# Side-chain replacements in a minibinder against an electron transfer flavoprotein domain protein

The target is the electron transfer flavoprotein alpha/beta-subunit N-terminal domain-containing protein of a Pseudomonadota bacterium.

Target sequence: MPKIILKINSAADTVYDSDDVCCYLAAASLPEDVLEKCQKTGKMVLLCGEGAAEKCKALGLDGMVVEPDVQKPLKVQVKKEQSVIGAHKAFGIVIPARRHEAMLAGETEPDFVAFKYAPEDSAAALEVIRWYNELFLIQSAVDLTSGLQDTTGADVDFVIINSRDYEDFGC

Starting minibinder, 72 residues: GFTEEEIRELFRSKRGGEFREAIAFVLSEIEENGEELTPESVARYFSQMPPKLLLKISGLMSPREFYEILAR

Backbone model:
């Protein structure tokens, strides 16, 4: 079973501290007391959203995840964020489940690549993820923050789910 | 839990190097601080691994599973 990266979107979200949750992904816009609640668990805290790289450094958090705008050059966006956050922090990239984007993301040498896809594209996306896992040592994830779906056969290291979906997620 | 065969395969795999590094880090911290090998001490030093290593190991196992392997 893949480990859970738990997405925290608001102060009202539950910070589940169970063994299947290895990491929190928190919006950088959240108040520091919410981020501190995540830190107190002892698990990794990664930031996302506007200003995440700067805030990660300022607060001494573990890293960040970037979701590049698909209408703009992927590497430019990623390398900008990498230059701010520094080489010692954890760095993830959320991309569409397409081979071209996976190749470009991999060339930036992130710590993991997370795949996002619509349910109607699931079969094609799973084939891309399997292809990725055969060719790359970089860890993989499926991003389910747009809605839970069956990821059977993806064989990824992580799943990213919203905290509000934790109790419905197939555990 | 991990079977003996799964543990051997982990050590032989391409991730075996990161796994050995994590073991060395946690055991060294426990020894340097004069602590016993317990679920609590392992969890504490597991959480203190450098972020990139921690992410790699966290995708494979929980701190509890890590302890169970070390305690064998």
């Amino acid at each position: 079973m893949p480990k859970i990266i738990l997405k925290i979107n608001s102060a009202a979200d539950t910070v589940y501290d169970s063994d299947d949750v290895c990491c929190y992904l928190a919006a950088a816009s959240l108040p520091e007391d919410v981020l501190e609640k995540c830190q107190k668990t002892g698990k990794m805290v990664l930031l996302c959203g506007e200003g995440a790289a700067e805030k990660c450094k300022a607060l001494g958090l573990d890293g960040m995840v970037v979701e590049p705008d698909v209408q703009k050059p992927l590497k430019v966006q990623v390398k900008k964020e990498q230059s701010v956050i520094g080489a010692h922090k954890a760095f993830g990239i959320v991309i569409p489940a397409r081979r071209h984007e996976a190749m470009l993301a991999g060339e930036t040498e992130p710590d993991f690549v997370a795949f996002k896809y619509a349910p109607e594209d699931s079969a094609a996306a799973l084939e891309v993820i399997r292809w990725y896992n055969e060719l790359f040592l970089i860890q993989s994830a499926v991003d389910l923050t747009s809605g839970l779906q069956d990821t059977t056969g993806a064989d990824v290291d992580f799943v990213i789910i919203n905290s509000r979906d934790y109790e419905d997620f197939g555990c | 839990g991990f079977t003996e065969e799964e543990i051997r395969e982990l050590f032989r795999s391409k991730r075996g190097g990161e796994f050995r590094e994590a073991i060395a880090f946690v055991l060294s911290e426990i020894e340097e601080n004069g602590e016993e090998l317990t679920p609590e001490s392992v969890a504490r030093y597991f959480s203190q691994m450098p972020p990139k290593l921690l992410l790699k190991i966290s995708g494979l196992m929980s701190p509890r599973e890590f302890y169970e392997i070390l305690a064998r």

All structures and binding outcomes described here come from computation, not experiment.

## Around target D111 and K3

The first variant, K52H in the binder, is predicted to bind far more weakly than the starting design, which serves as the baseline. In helix 4, K52 rests against target H88, K89 and D111, forming a hydrogen bond to the K89 backbone and a salt bridge with D111. Histidine, shorter and mostly neutral, probably cannot reproduce this arrangement, although the variant yields no reliable bound structure to inspect.

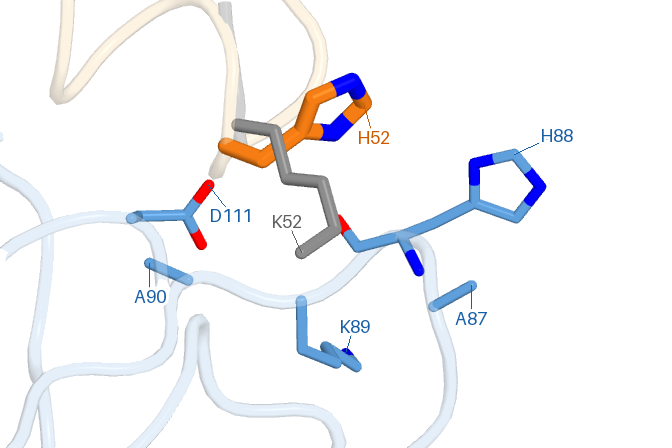
Binder K52H, with the old side chain in gray, the new one in orange and target A87, H88, K89, A90 and D111 in blue. The close-ups each come from a single predicted structure, whose polar contacts are dashed; the discussion ignores those that don't recur across predictions.

One turn along the helix, K56D weakens predicted binding. K56 hydrogen-bonds to target Q139 through its backbone. Aspartate also bonds to Q139 but brings negative charge close to target D111. Repulsion plausibly outweighs a new hydrogen bond from binder R15 to the target L137 backbone.

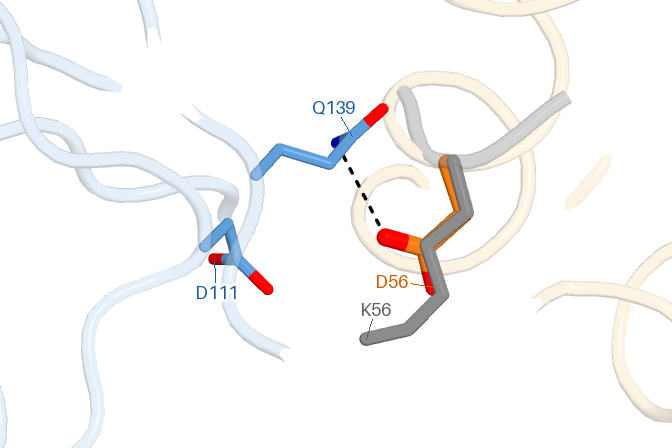
Binder K56D beside target D111 and Q139.

With E65K in helix 5, the design is expected to bind more weakly. The glutamate forms a salt bridge with target K3, whereas lysine, carrying the same charge as that partner, finds no lasting contact.

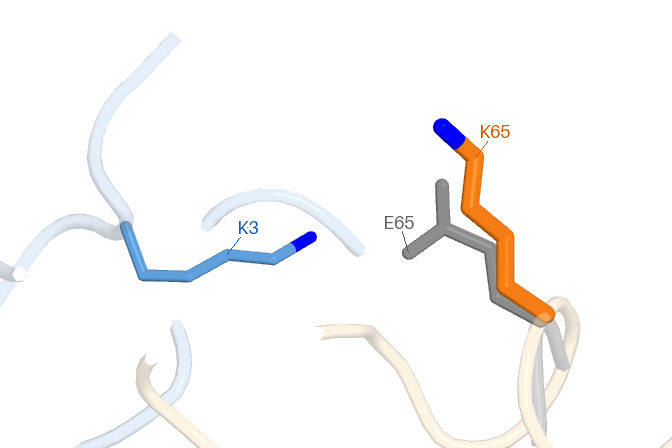
Binder E65K with target K3.

E65V is likewise predicted to bind more weakly. Valine gives up the bridge to target K3 and makes no stable contact in its place. Since a neutral residue also costs affinity in the model, the missing ion pair may explain both results without any need for repulsion.

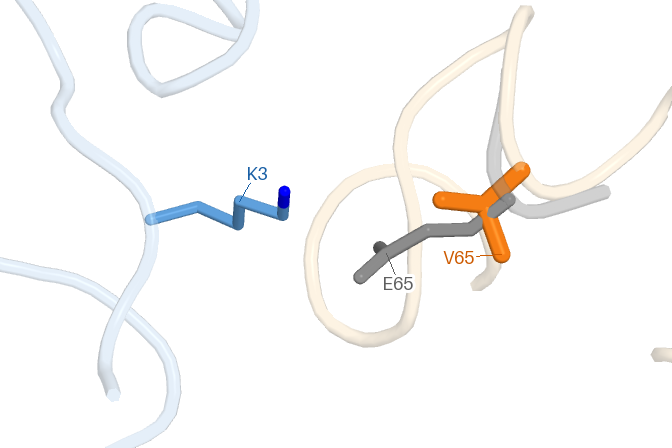
Binder E65V with target K3.

## The surface from target G42 to Q139

In binder helix 3, S47V lowers the predicted affinity. Serine only grazes target G42, while valine sits against it, and binder R15 gains a hydrogen bond to the target L137 backbone. These added contacts do not explain the decline.

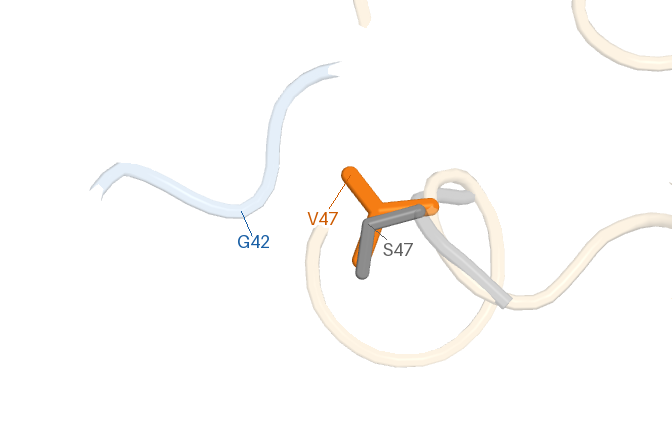
Binder S47V next to target G42.

L55I leaves predicted binding about the same. In helix 4, L55 nestles among target M44, D111, F112 and F158, and its backbone bonds to target Q139. Isoleucine keeps the packing and adds target A90, but lacks the hydrogen bond. Nearby, binder P51 meets target K89 and binder K56 forms a salt bridge with target D111, against which K52 no longer packs. The largely hydrophobic patch appears to accept either isomer, and leucine stays.

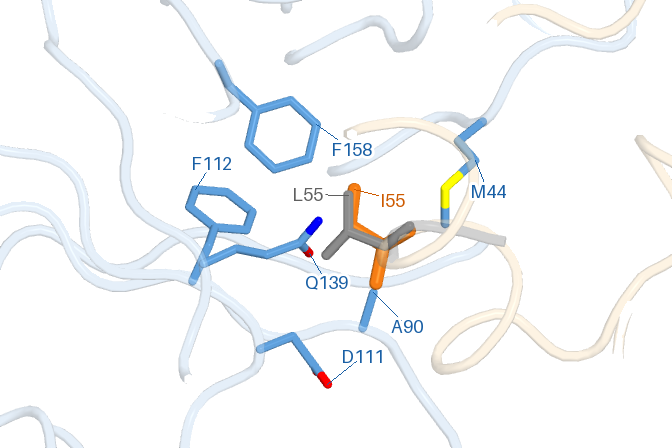
Binder L55I among target M44, A90, D111, F112, Q139 and F158.

The K52Y variant is predicted to bind much more weakly and cannot be placed on the target with confidence. Tyrosine has no positive charge to offer target D111. Taken with histidine, it suggests that a ring is a poor substitute for the flexible, charged lysine lying along target H88 and K89.

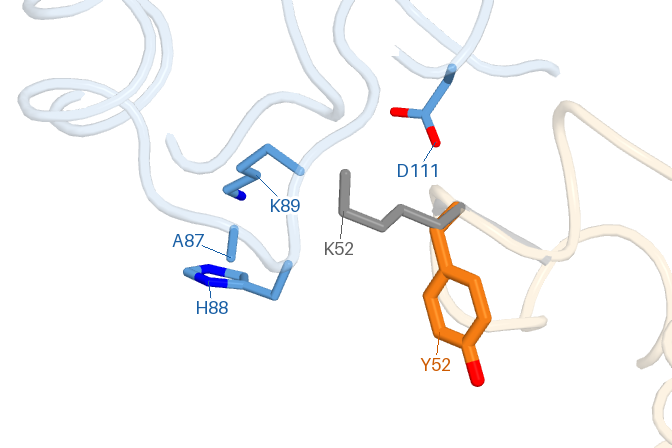
Binder K52Y with target A87, H88, K89 and D111.

Shortening a side chain with K56A has little effect on computed affinity. The backbone hydrogen bond to target Q139 survives, and binder K14 gains one to the target F136 backbone. The lysine side chain at 56 thus seems dispensable, though the baseline is unchanged.

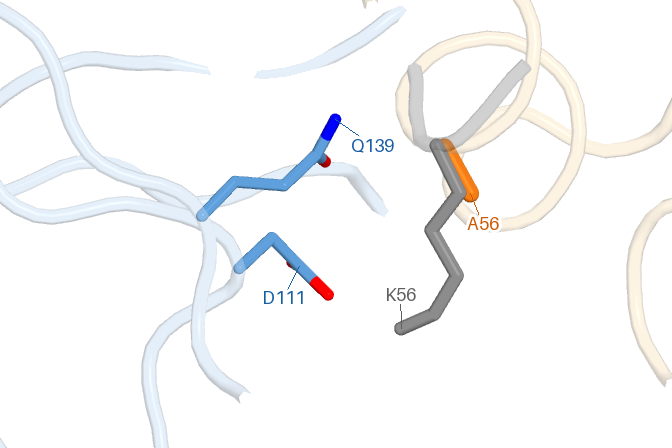
Binder K56A near target D111 and Q139.

K56Q, too, is predicted to bind about as tightly as the baseline. Glutamine leans against target Q139 in place of the backbone hydrogen bond, apparently an even exchange, and is not carried forward.

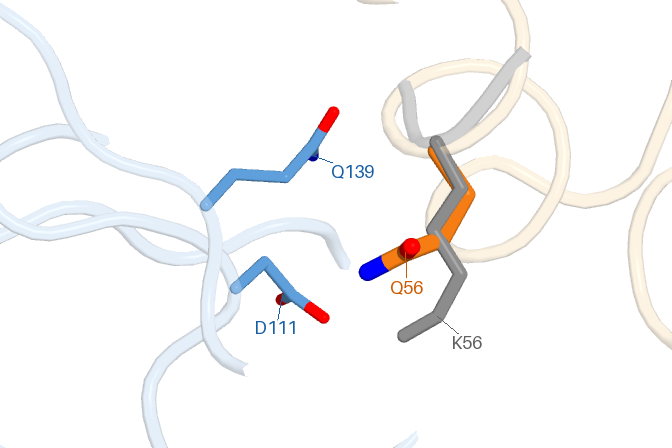
Binder K56Q near target D111 and Q139.

With K56V, the design is predicted to bind more tightly, and it becomes the baseline. Valine loses the backbone bond and only brushes target Q139. The gains lie elsewhere: binder R15 bonds to the target L137 backbone, while binder P51 and S62 meet target K89 and D19, respectively. Removing charge seems insufficient, given alanine and glutamine, so the compact, branched side chain may help by adjusting how the binder sits.

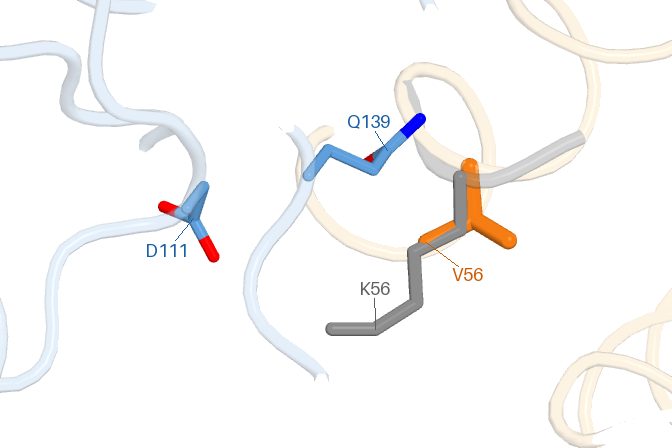
Binder K56V near target D111 and Q139.

## Helix 4 against target M44 and D62

On the K56V baseline, L54P sharply weakens predicted binding. L54 lies against target M44, whereas the proline variant has no dependable docked structure. Proline lacks the amide hydrogen used in helical bonding and may distort the segment that also presents binder K52 and L55.

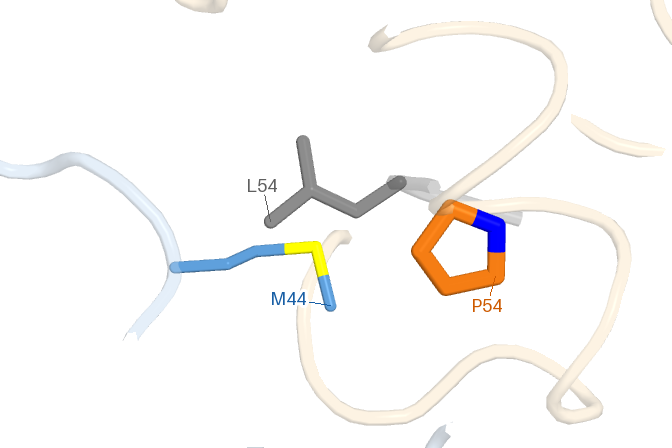
Binder L54P with target M44.

The P51H variant is expected to bind far more weakly. Proline contacts target D62 and K89; histidine trades this for a hydrogen bond to the target H88 backbone. Binder K52 loses both its packing and its hydrogen bond with target K89, and binder S47 leaves target G42. The disturbance at K52 may be the main cost, one that a new bond from the V56 backbone to target Q139 does not offset.

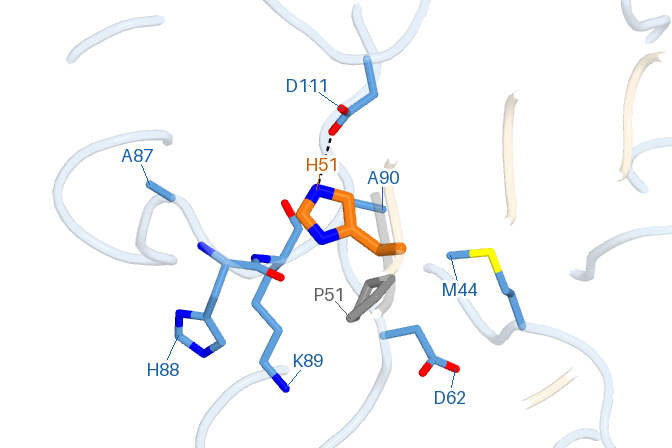
Binder P51H with target M44, D62, A87, H88, K89, A90 and D111.

L54R is predicted to bind more tightly, making K56V+L54R the baseline. Arginine preserves leucine's contact with target M44 and adds a salt bridge to target D62 and a hydrogen bond to the target G42 backbone, although binder S47 no longer rests on G42. The side chain seems suited to this mixed surface, with its aliphatic stem covering methionine and its charged tip reaching polar partners.

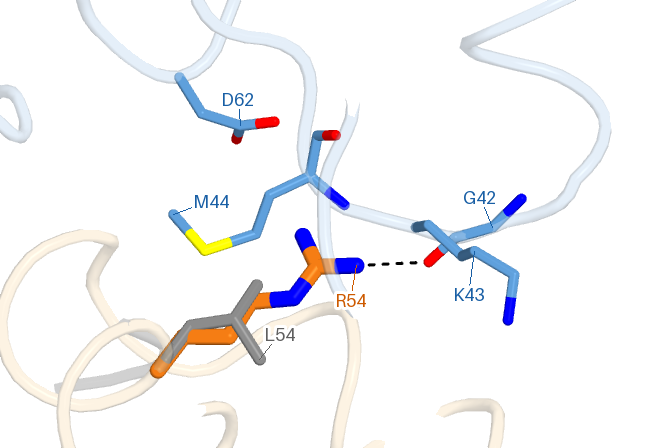
Binder L54R among target G42, K43, M44 and D62.

Repeated on this baseline, P51H leaves predicted affinity essentially unchanged and is not retained. Histidine now keeps proline's contacts with target D62 and K89, touches target H88 and hydrogen-bonds to D62. Binder K14 bonds to the target N133 backbone, and binder R15 contacts target Q139 and pairs with target D157, while L55 loses its backbone bond to Q139. Only L54R distinguishes the two backgrounds, so the arginine may steady the helix enough to accommodate histidine.

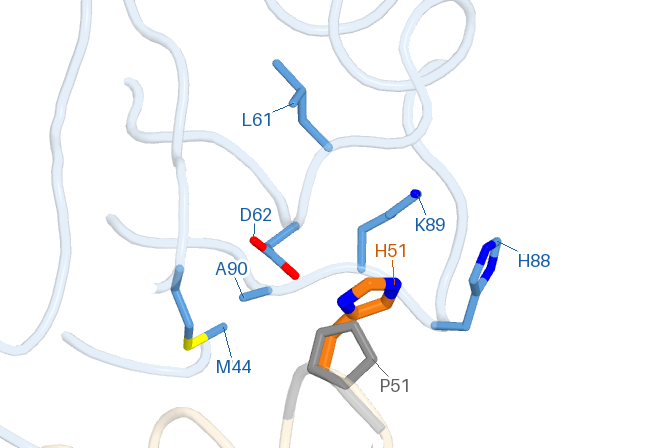
Binder P51H with target M44, L61, D62, H88, K89 and A90.

Predicted binding falls steeply with L55Q. Glutamine still touches target M44, F112 and F158, and the backbone bond to target Q139 shifts from binder position 55 to V56. Because the packing partners are the same, the likely cost is chemical: a polar amide must shed water to lie among nonpolar side chains.

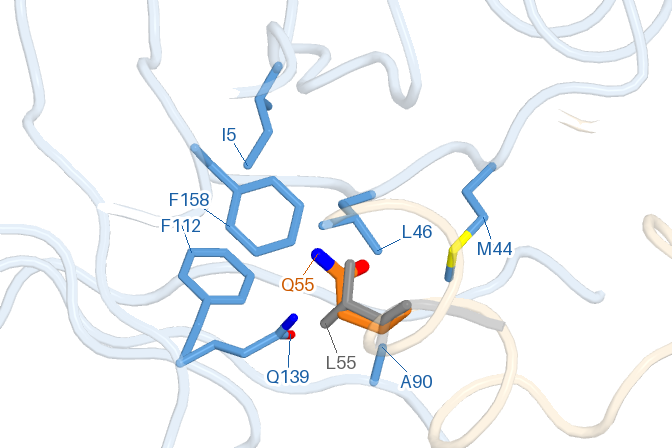
Binder L55Q among target I5, M44, L46, A90, F112, Q139 and F158.

L55A is also predicted to bind far more weakly. Alanine retains target M44 but falls short of target F112 and F158, and the bond to target Q139 again moves to binder V56. Together with isoleucine and glutamine, this suggests that the site needs both bulk and hydrophobicity.

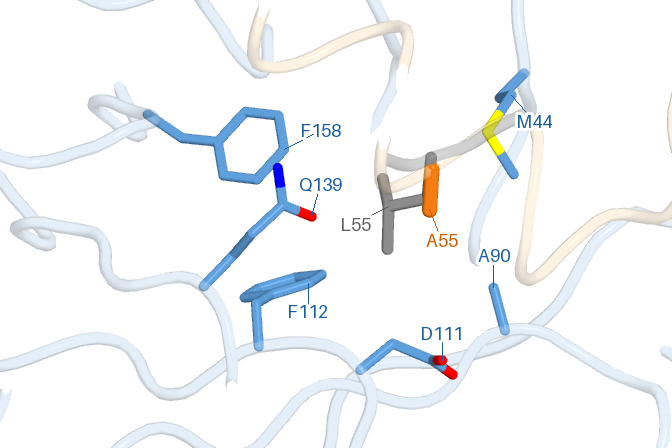
Binder L55A among target M44, A90, D111, F112, Q139 and F158.

## The interface as a whole

The best design is K56V+L54R, which has a confidently modelled interface and is predicted to bind far more tightly than the starting minibinder.

Final sequence: GFTEEEIRELFRSKRGGEFREAIAFVLSEIEENGEELTPESVARYFSQMPPKLRLVISGLMSPREFYEILAR

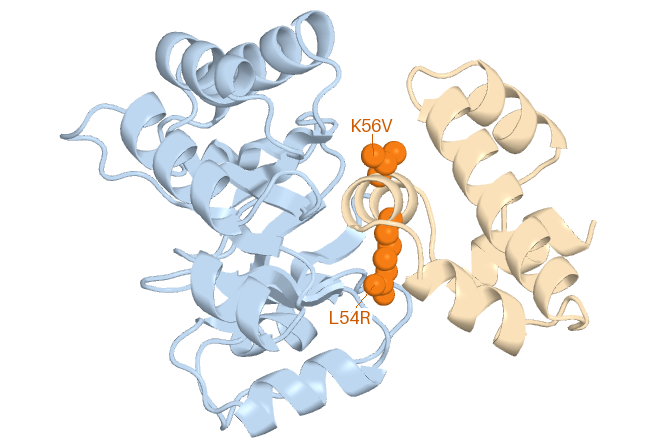
The final complex, with the target in pale blue, the binder in pale orange and the side chains introduced by K56V+L54R as orange spheres.

The predictions favor an interface centered on binder helix 4. Position 55 needs a bulky aliphatic residue, leucine or isoleucine, against target M44, F112 and F158. Complementary charges accompany this hydrophobic contact: binder K52 pairs with target D111 while lying along target H88 and K89, binder R54 reaches target D62 while covering M44, and binder E65, in helix 5, pairs with target K3.

Valine is the best of the residues tried at 56, apparently through indirect effects. Proline is the safer choice at 51, where histidine is tolerated only alongside R54, and serine is preferred to valine at 47. Binder K14 and R15 at target L137, S58 at target C22 and S62 at target D19 complete the modelled interface, but their side-chain preferences remain untested.

The predictions argue against histidine or tyrosine at 52, proline at 54, a small or polar residue at 55, negative charge at 56 near target D111, and loss of the acid at 65. Added contacts alone do not ensure tighter predicted binding; the side chain must also suit the size, polarity and charge of the surface it meets.